# An antibody Fv against the DUF2188 domain of Luteibacter

A phenylalanine on an α-helix lay at the centre of the site addressed here, with a tryptophan one turn away. The target was a DUF2188 domain-containing protein from an unclassified Luteibacter, and the binder was an antibody Fv. All structures and outcomes described below were computed, not measured.

Target sequence: MTAVTIYVARPSTARGLWRMTTNGRAEQFHATEGEAMKAATWLARFLEDAGEEVVVKMEAADGHWEIMRS

Starting Fv: VH: QVQLVESGGGVAQPGRSLRLSCAASGFTISRSVTHWVRQAPGKGLEWVAGIRSNGNKTYYTDSVKGRFTISRDNSRSTLYLDINSLRAEDTAVYYCARMKFEDFDIHFDLWGLGTLVTVSS VL: DIQVTQSPSSLSAFVGDRVTITCRASQGSEHFLNWYQQKPGRAPKLLISSLSNQQRGVPSRFTASGSGTHFTLTISSLQPEDFATYYCQQISSSQRYAFGGGTKVDIK

Predicted structure:
Amino acid sequence: MTAVTIYVARPSTARGLWRMTTNGRAEQFHATEGEAMKAATWLARFLEDAGEEVVVKMEAADGHWEIMRS
Amino acid sequence: QVQLVESGGGVAQPGRSLRLSCAASGFTISRSVTHWVRQAPGKGLEWVAGIRSNGNKTYYTDSVKGRFTISRDNSRSTLYLDINSLRAEDTAVYYCARMKFEDFDIHFDLWGLGTLVTVSS
Amino acid sequence: DIQVTQSPSSLSAFVGDRVTITCRASQGSEHFLNWYQQKPGRAPKLLISSLSNQQRGVPSRFTASGSGTHFTLTISSLQPEDFATYYCQQISSSQRYAFGGGTKVDIK
């Protein structure tokens, strides 16, 4: 249970930005779902190559977390 | 207290072998990506080898590939570097280091004090 | 194949001077670049991680900037305890953990 989890969350404000977070406190913002998932996928591949175990989860429209990469 | 302590350095002739050890305390070594970094006297830092947190893959710089083996014993919380076919250019202080990812950053956050390997002809 | 290069290799400065150290990372923007301080006889110490994350206990006079392939570490007002050797480090996709050649900062 040492995996890094990357979260891709739906916009929470009128700004409409998608948010990417990890197990820490920092957030990165993206204009679209596609851009957010592209960034999350890149980070996941980078971390896996560096030796981390990674899970990517995306918030679905109904609010549940969908595993996109494991 | 979280720390890494290297040992096993010494003087060796070219062609001989040494095993370096790095004892980890205060954290779980089997959940960390760990590395060996060396520094020749008066020179800069050179990454040598790394091992994934689950231990299933190892990585080496080109100049040591085929001669050095990184390994880990989780029950002893110890990282190893087996140095075979020693060459004069392998003379260096050898550090072990922990790699950490946090807040979109990846870096070596914990280092040992190093152990000196001297290869004399 | 692409090395991390660091300049200058050494410099001498007075206490209070502004010091800038430059690091050129390998081509490609997808990497992390870190700065370490090393004093004689000691292991390196992480100073600033990528994204300009200053480590706890690191004085505010240390700042880092840059993107792409060009990065700088600046010490705004050099103090006696800052005389050391500084290394940048690139961490890129798998098997690339390259260090720059180092910059020795000496008292003048």
């Amino acid at each position: 249970m040492t995996a890094v989890t990357i979260y891709v969350a739906r916009p929470s404000t009128a700004r409409g930005l998608w948010r990417m977070t990890t197990n820490g406190r920092a957030e990165q913002f993206h204009a679209t779902e596609g851009e957010a998932m592209k960034a999350a996928t890149w980070l996941a591949r980078f971390l896996e190559d560096a030796g981390e175990e990674v899970v990517v989860k995306m918030e679905a429209a109904d609010g549940h977390w969908e595993i996109m990469r494991s | 207290q979280v720390q890494l302590v290297e040992s096993g350095g010494g003087v060796a002739q070219p062609g001989r072998s040494l095993r370096l050890s790095c004892a980890a305390s205060g954290f779980t070594i089997s959940r960390s990506v760990t590395h060996w970094v060396r520094q020749a006297p008066g020179k800069g830092l050179e990454w040598v080898a790394g091992i994934r947190s689950n231990g299933n893959k190892t990585y080496y710089t080109d100049s040591v590939k085929g001669r050095f083996t990184i390994s880990r014993d989780n029950s002893r919380s110890t990282l190893y570097l087996d140095i075979n076919s020693l060459r004069a250019e392998d003379t260096a202080v050898y550090y072990c280091a922990r790699m950490k990812f946090e807040d979109f950053d990846i870096h070596f956050d914990l280092w040992g004090l190093g152990t000196l390997v001297t290869v004399s002809s | 194949d692409i090395q991390v290069t660091q300049s200058p290799s050494s410099l001498s400065a007075f206490v209070g001077d502004r010091v800038t150290i430059t690091c050129r990372a390998s081509q490609g923007s997808e990497h992390f670049l870190n700065w370490y301080q090393q004093k004689p006889g000691r292991a390196p110490k992480l100073l600033i991680s990528s994204l300009s994350n200053q480590q706890r206990g690191v004085p505010s006079r240390f700042t880092a900037s840059g993107s792409g392939t060009h990065f700088t570490l600046t010490i705004s007002s050099l103090q006696p305890e800052d005389f050391a050797t500084y290394y940048c480090q690139q961490i890129s996709s798998s098997q690339r953990y390259a260090f720059g050649g180092g910059t020795k900062v000496d008292i003048k």

Numbering runs sequentially along each chain. The prefixes H: and L: mark heavy- and light-chain residues, and unprefixed residues belong to the target.

In the starting model, that phenylalanine, F46, was surrounded by H:I106, L:F32, L:I91 and L:S93. CDR-H2 met the backbone at the end of the helix, from E48 to G51, while CDR-H3 reached the strand-and-loop segment from M20 to Q28. Each candidate was made from, and compared with, the best design so far, called the reference.

## The helix face and its margins

The first candidate, H:K57→R in CDR-H2, left the modelled interaction essentially unchanged. Neither side chain held a steady contact with the target, and the charge was conserved. The starting design remained the reference.

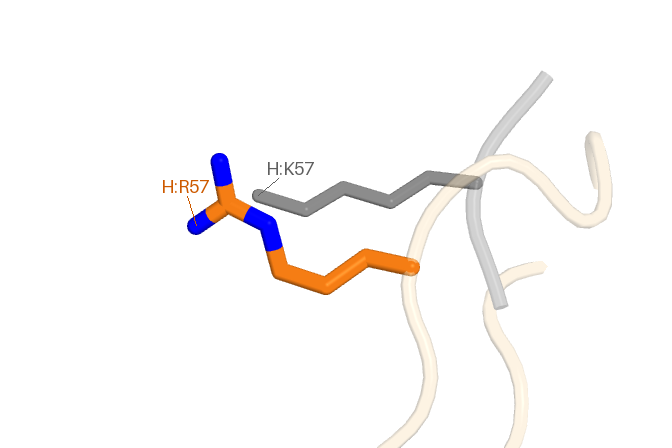
H:K57→R, with no target residue near enough to draw; the close-ups show old side chains in gray, new ones in orange and target residues in blue. Dashes in these pictures mark polar contacts in a single prediction; the text follows the consensus of the predictions, so the two can differ.

H:I106→K in CDR-H3 made the modelled interaction far weaker and was discarded. The isoleucine had rested against F46, whereas the lysine variant could not be placed confidently on the target. Burying a charge in place of a branched hydrocarbon was probably too costly on this nonpolar face.

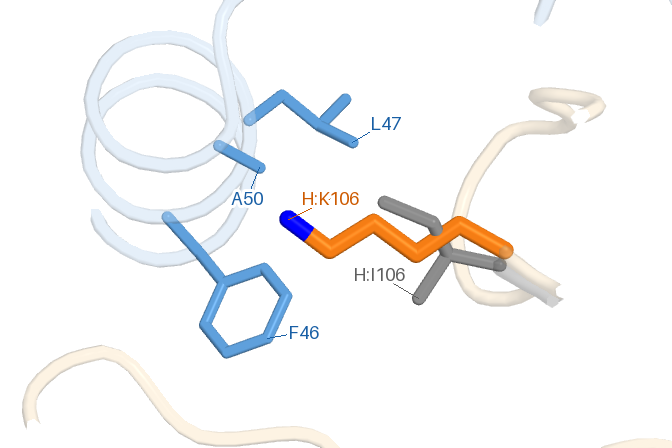
H:I106→K laid onto the earlier design's pose, beside F46, L47 and A50.

With H:V33→H in CDR-H1, predicted affinity stayed about level. The valine's contact with G51 disappeared and the Fv shifted, exchanging a hydrogen bond from H:R52 to the E48 backbone for one from L:Q95 to the F46 backbone. These changes may have offset each other, and valine was retained.

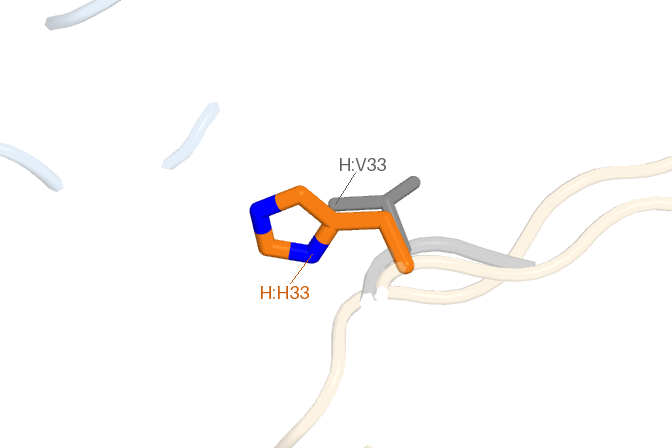
H:V33→H, with the old binder laid onto the new pose and no target residue close enough to draw.

L:Y97→M in CDR-L3 likewise made no appreciable difference to the modelled interaction and was not kept. The tyrosine had only grazed A50, so little was lost when methionine made no lasting contact.

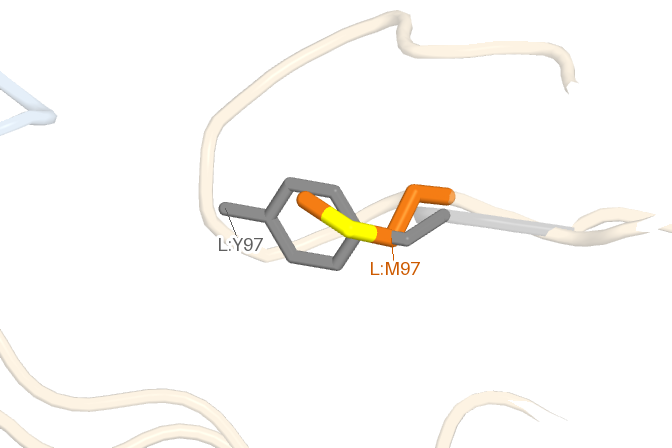
L:Y97→M, with the old binder laid onto the new pose and no target residue within drawing range.

The pair H:V33→K and L:E30→V was expected to reduce affinity and was set aside. H:V33 had touched G51, and L:E30 of CDR-L1 had brushed W42, but the candidate gave no reliable pose. A long, charged side chain may have fitted poorly at the helix end, although the two effects could not be separated.

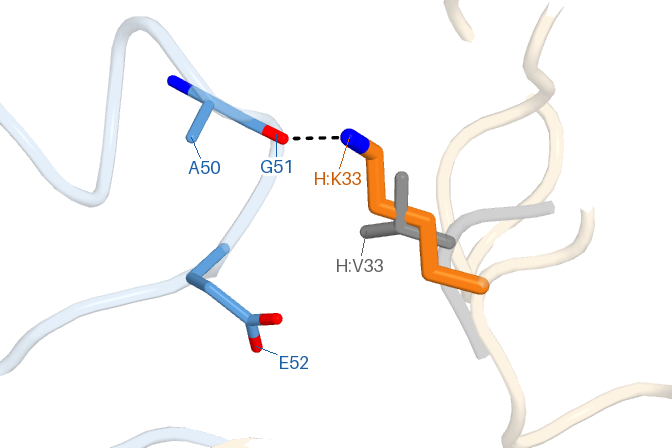
H:V33→K, shown with A50, G51 and E52.

## CDR-L1 and CDR-H2 at either side of the site

L:F32→Y in CDR-L1 strengthened the modelled interaction and became the reference. The phenylalanine had lain against both W42 and F46, while the tyrosine kept only W42. As the pose shifted, H:I106 and L:I91 also reached W42 and L:S93 met R45, though H:R52 lost its bond to the E48 backbone. The added hydroxyl may have favoured a placement that enclosed the tryptophan more fully.

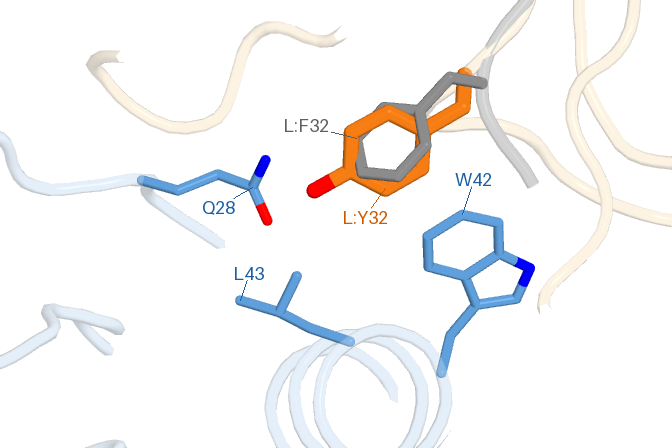
L:F32→Y near Q28, W42 and L43, with the old binder laid onto the new pose.

H:K57→R, tried on this new background, again had little effect on predicted affinity. The lysine now touched A50, and arginine preserved that contact while adding a hydrogen bond to the D49 backbone. Such a bond may barely repay the loss of bonds to water, and lysine stayed.

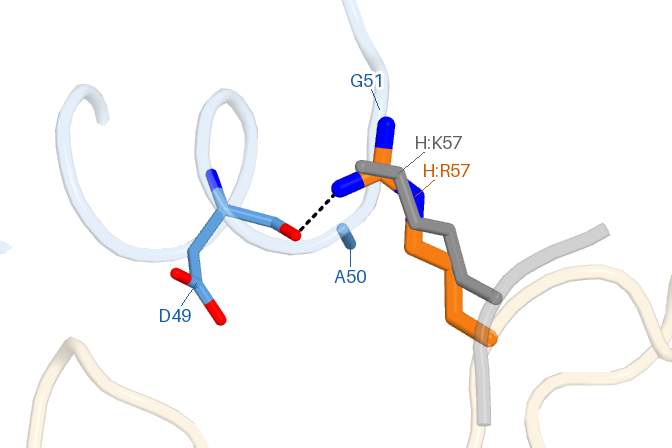
H:K57→R beside D49, A50 and G51.

The modelled interaction grew weaker with L:S29→L in CDR-L1, which was not carried forward. Leucine packed against W42, which serine had scarcely reached, but the Fv moved and H:I106, L:I91 and L:S93 all lost that residue. New contacts at the helix end, including a salt bridge between H:K57 and D49, evidently did not compensate. The bulkier side chain seemed to gain its own contact at the expense of its neighbours.

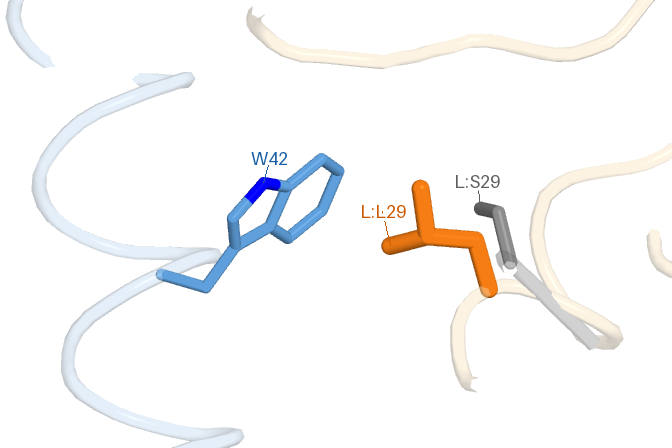
L:S29→L against W42, with the old binder laid onto the new pose.

## CDR-H3 on the strand-and-loop segment

H:F104→L was expected to enhance affinity and was adopted. Leucine kept the ring's contacts with M20, T22, A26 and E27 but gave up T21, Q28 and L43. Elsewhere, H:V33 packed against A50 and H:S53 hydrogen-bonded to its backbone, while H:I106 and L:I91 left W42 and L:S93 left R45. A smaller hydrophobic residue may have let the heavy chain settle onto the helix end. The result also showed that loosening the packing around W42 was not always harmful.

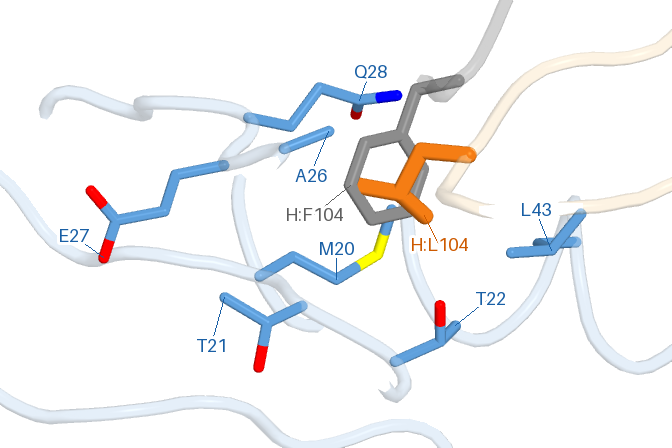
H:F104→L among M20, T21, T22, A26, E27, Q28 and L43.

## The residues around F46 and D49

Shortening an amide in CDR-L3, L:Q95→N, left the modelled interaction about as strong as before. Glutamine had bonded to the F46 backbone and touched F46, D49 and A50, whereas asparagine held no steady contact. H:Y59 also lost its bond to the D49 backbone, though H:R52 gained packing on that residue. The contacts did not explain why these losses were tolerated, and glutamine was kept.

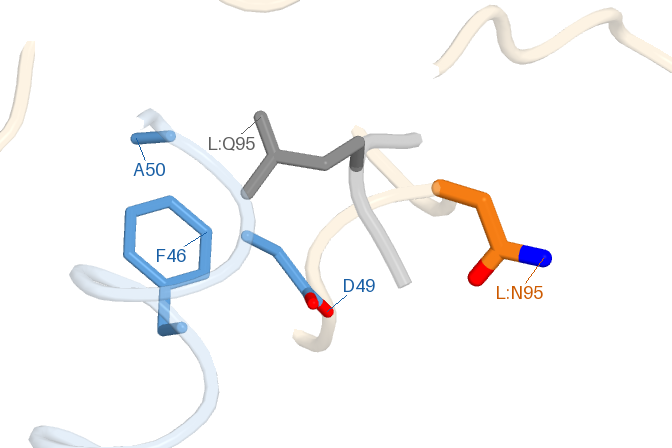
L:Q95→N, shown with F46, D49 and A50.

With L:S92→V, also in CDR-L3, the modelled interaction became stronger, giving a new reference. Serine had only skirted W42 and F46, but valine hydrogen-bonded to W42 through its main chain. H:I106 regained W42, and L:S94 packed against F46 and bonded to D49, while L:S93 lost W42 and L:Q95 lost F46. Since valine's side chain cannot form hydrogen bonds, its β-branched shape probably acted by repositioning the loop.

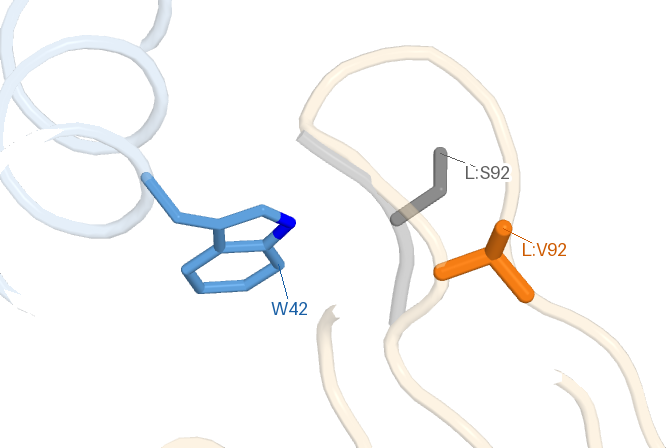
L:S92→V beside W42.

H:Y59→F in CDR-H2 was neutral for predicted affinity and was not adopted. Removing the hydroxyl abolished the bond to the D49 backbone and left the ring in only marginal contact, while H:N54 came against G51. As with H:R57, a side-chain bond to this part of the backbone appeared to be worth little.

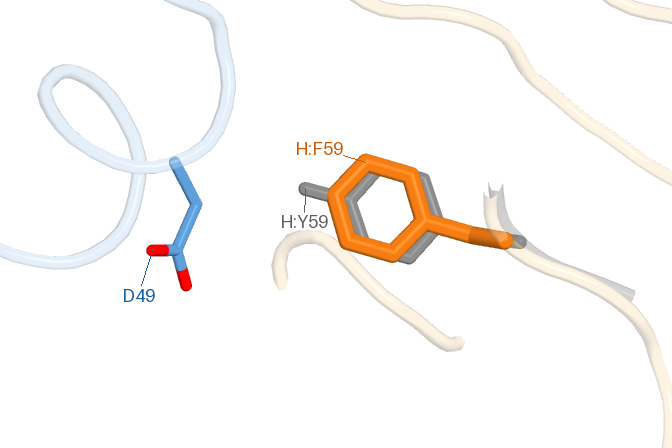
H:Y59→F beside D49.

H:M99→N in CDR-H3 was expected to reduce affinity, so methionine stayed. It had packed against F46, which the shorter, polar asparagine hardly reached. L:Y97 lost its own contact with F46, and L:Y32 lost a hydrogen bond that it had by then formed with Q28. The long, flexible methionine probably helped to hold the nonpolar lining around F46 together.

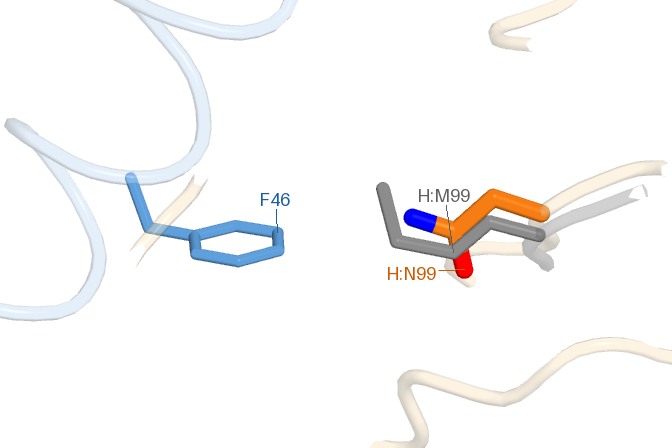
H:M99→N next to F46.

## The helix end and the flanking loops

Together, H:R52→S and H:S53→V in CDR-H2 strengthened the modelled interaction, and both entered the reference. Arginine had bonded to the backbone of E48 and D49 and lain across D49, A50 and G51, whereas serine touched only A50. H:V53 lost the former hydroxyl's bond to A50 but preserved the bond between the two main chains. H:K57 now packed against D49, and H:F101 exchanged L43 for A50 and E52. Less bulk may have allowed a closer fit, but neither substitution could be credited alone.

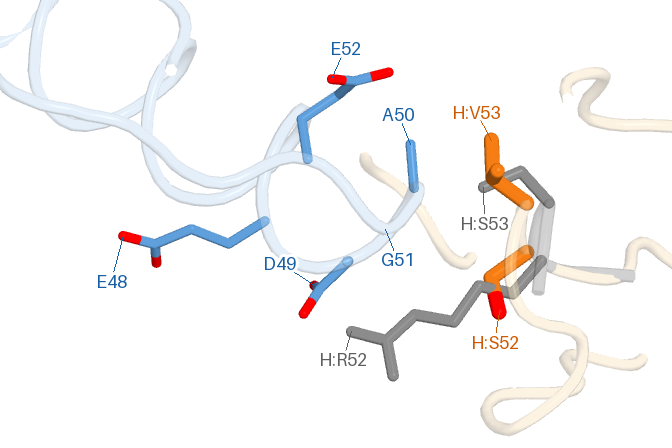
H:R52→S and H:S53→V beside E48, D49, A50, G51 and E52.

A weaker modelled interaction followed from L:S94→N with L:Y97→Q in CDR-L3, and both were dropped. Asparagine still touched F46 and bonded to its backbone, but traded the serine's packing and bond with D49 for contact with A50. Glutamine lost the tyrosine's contact with F46, and H:F101 moved from A50 and E52 to T22 and L43. Either substitution could have been responsible. The earlier tolerance of L:Y97→M was a poor guide, because the tyrosine had not then been packed against F46.

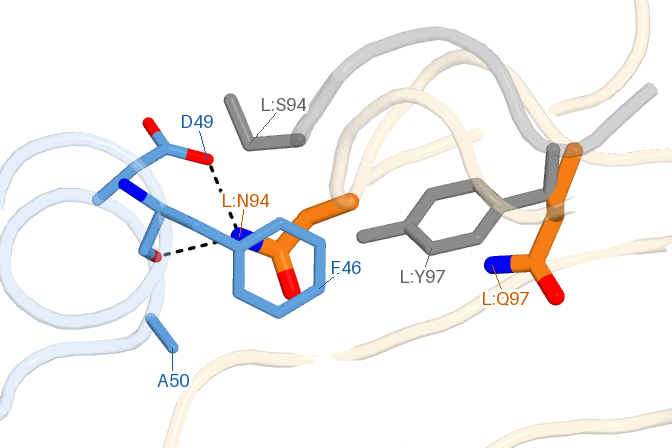
L:S94→N and L:Y97→Q, shown with F46, D49 and A50.

The combination of H:L104→P and L:S29→D was expected to reduce affinity sharply and was discarded. Proline retained only A26 from the leucine's broad footprint, and neighbouring H:D103 lost both G24 and its bond to the R25 backbone. Aspartate gave up the contact that L:S29 now made with W42. Proline may have distorted CDR-H3, and a carboxylate may have been ill suited to the indole face, but their shares of the loss were unresolved.

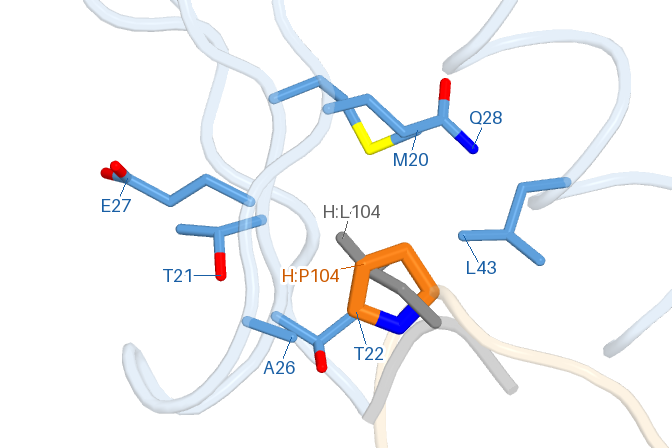
H:L104→P with M20, T21, T22, A26, E27, Q28 and L43.

H:R31→K in CDR-H1 brought no real change in the modelled interaction. Neither basic residue engaged the target steadily, and the reference stood.

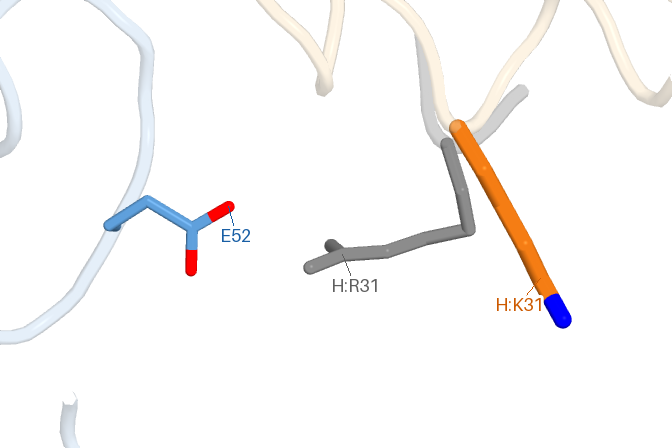
H:R31→K, shown with E52.

## The assembled interface

The best design overall carried L:F32→Y, H:F104→L, L:S92→V, H:R52→S and H:S53→V. Its modelled interaction was far stronger than that of the starting Fv, and its interface was predicted with confidence.

Final Fv: VH: QVQLVESGGGVAQPGRSLRLSCAASGFTISRSVTHWVRQAPGKGLEWVAGISVNGNKTYYTDSVKGRFTISRDNSRSTLYLDINSLRAEDTAVYYCARMKFEDLDIHFDLWGLGTLVTVSS VL: DIQVTQSPSSLSAFVGDRVTITCRASQGSEHYLNWYQQKPGRAPKLLISSLSNQQRGVPSRFTASGSGTHFTLTISSLQPEDFATYYCQQIVSSQRYAFGGGTKVDIK

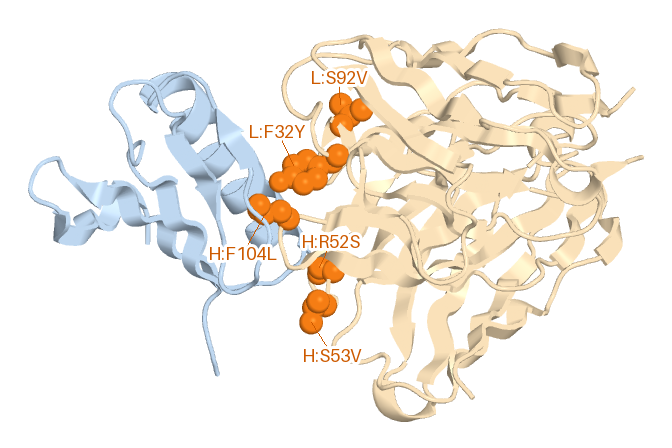
The whole final complex, with the target in pale blue, the binder in pale orange and side chains that differ from the start as orange spheres.

## What the target wanted from a binder

The predictions favoured a nonpolar lining around F46 and W42. H:I106 and L:I91 touched both rings, and H:M99 and L:Y97 added packing on F46. Of these, H:I106 and H:M99 had the clearest support, since a charged or polar replacement alone weakened the modelled interaction. Beside W42, the preferred residues were tyrosine at L:32, which also bonded to Q28, valine at L:92 and a small serine at L:29.

On the segment from M20 to Q28, the predictions favoured leucine over phenylalanine at H:104, next to the backbone bonds made by H:D103. At the helix end they favoured the compact pair H:S52 and H:V53, with a main-chain bond to A50 and H:F101 packed alongside. D49 was met by a hydrogen bond from L:S94 and a salt bridge from H:K57, whereas the hydroxyl of H:Y59 appeared dispensable.

The changes to avoid were charge or polarity in the F46 lining and added bulk at L:29. Proline at H:104, aspartate at L:29, lysine at H:33, valine at L:30 and amides at L:94 and L:97 were also suspect, though each was tested only in a pair. Extra contacts did not reliably raise predicted affinity, and the favourable substitutions were accompanied by changes in how neighbouring residues met the target.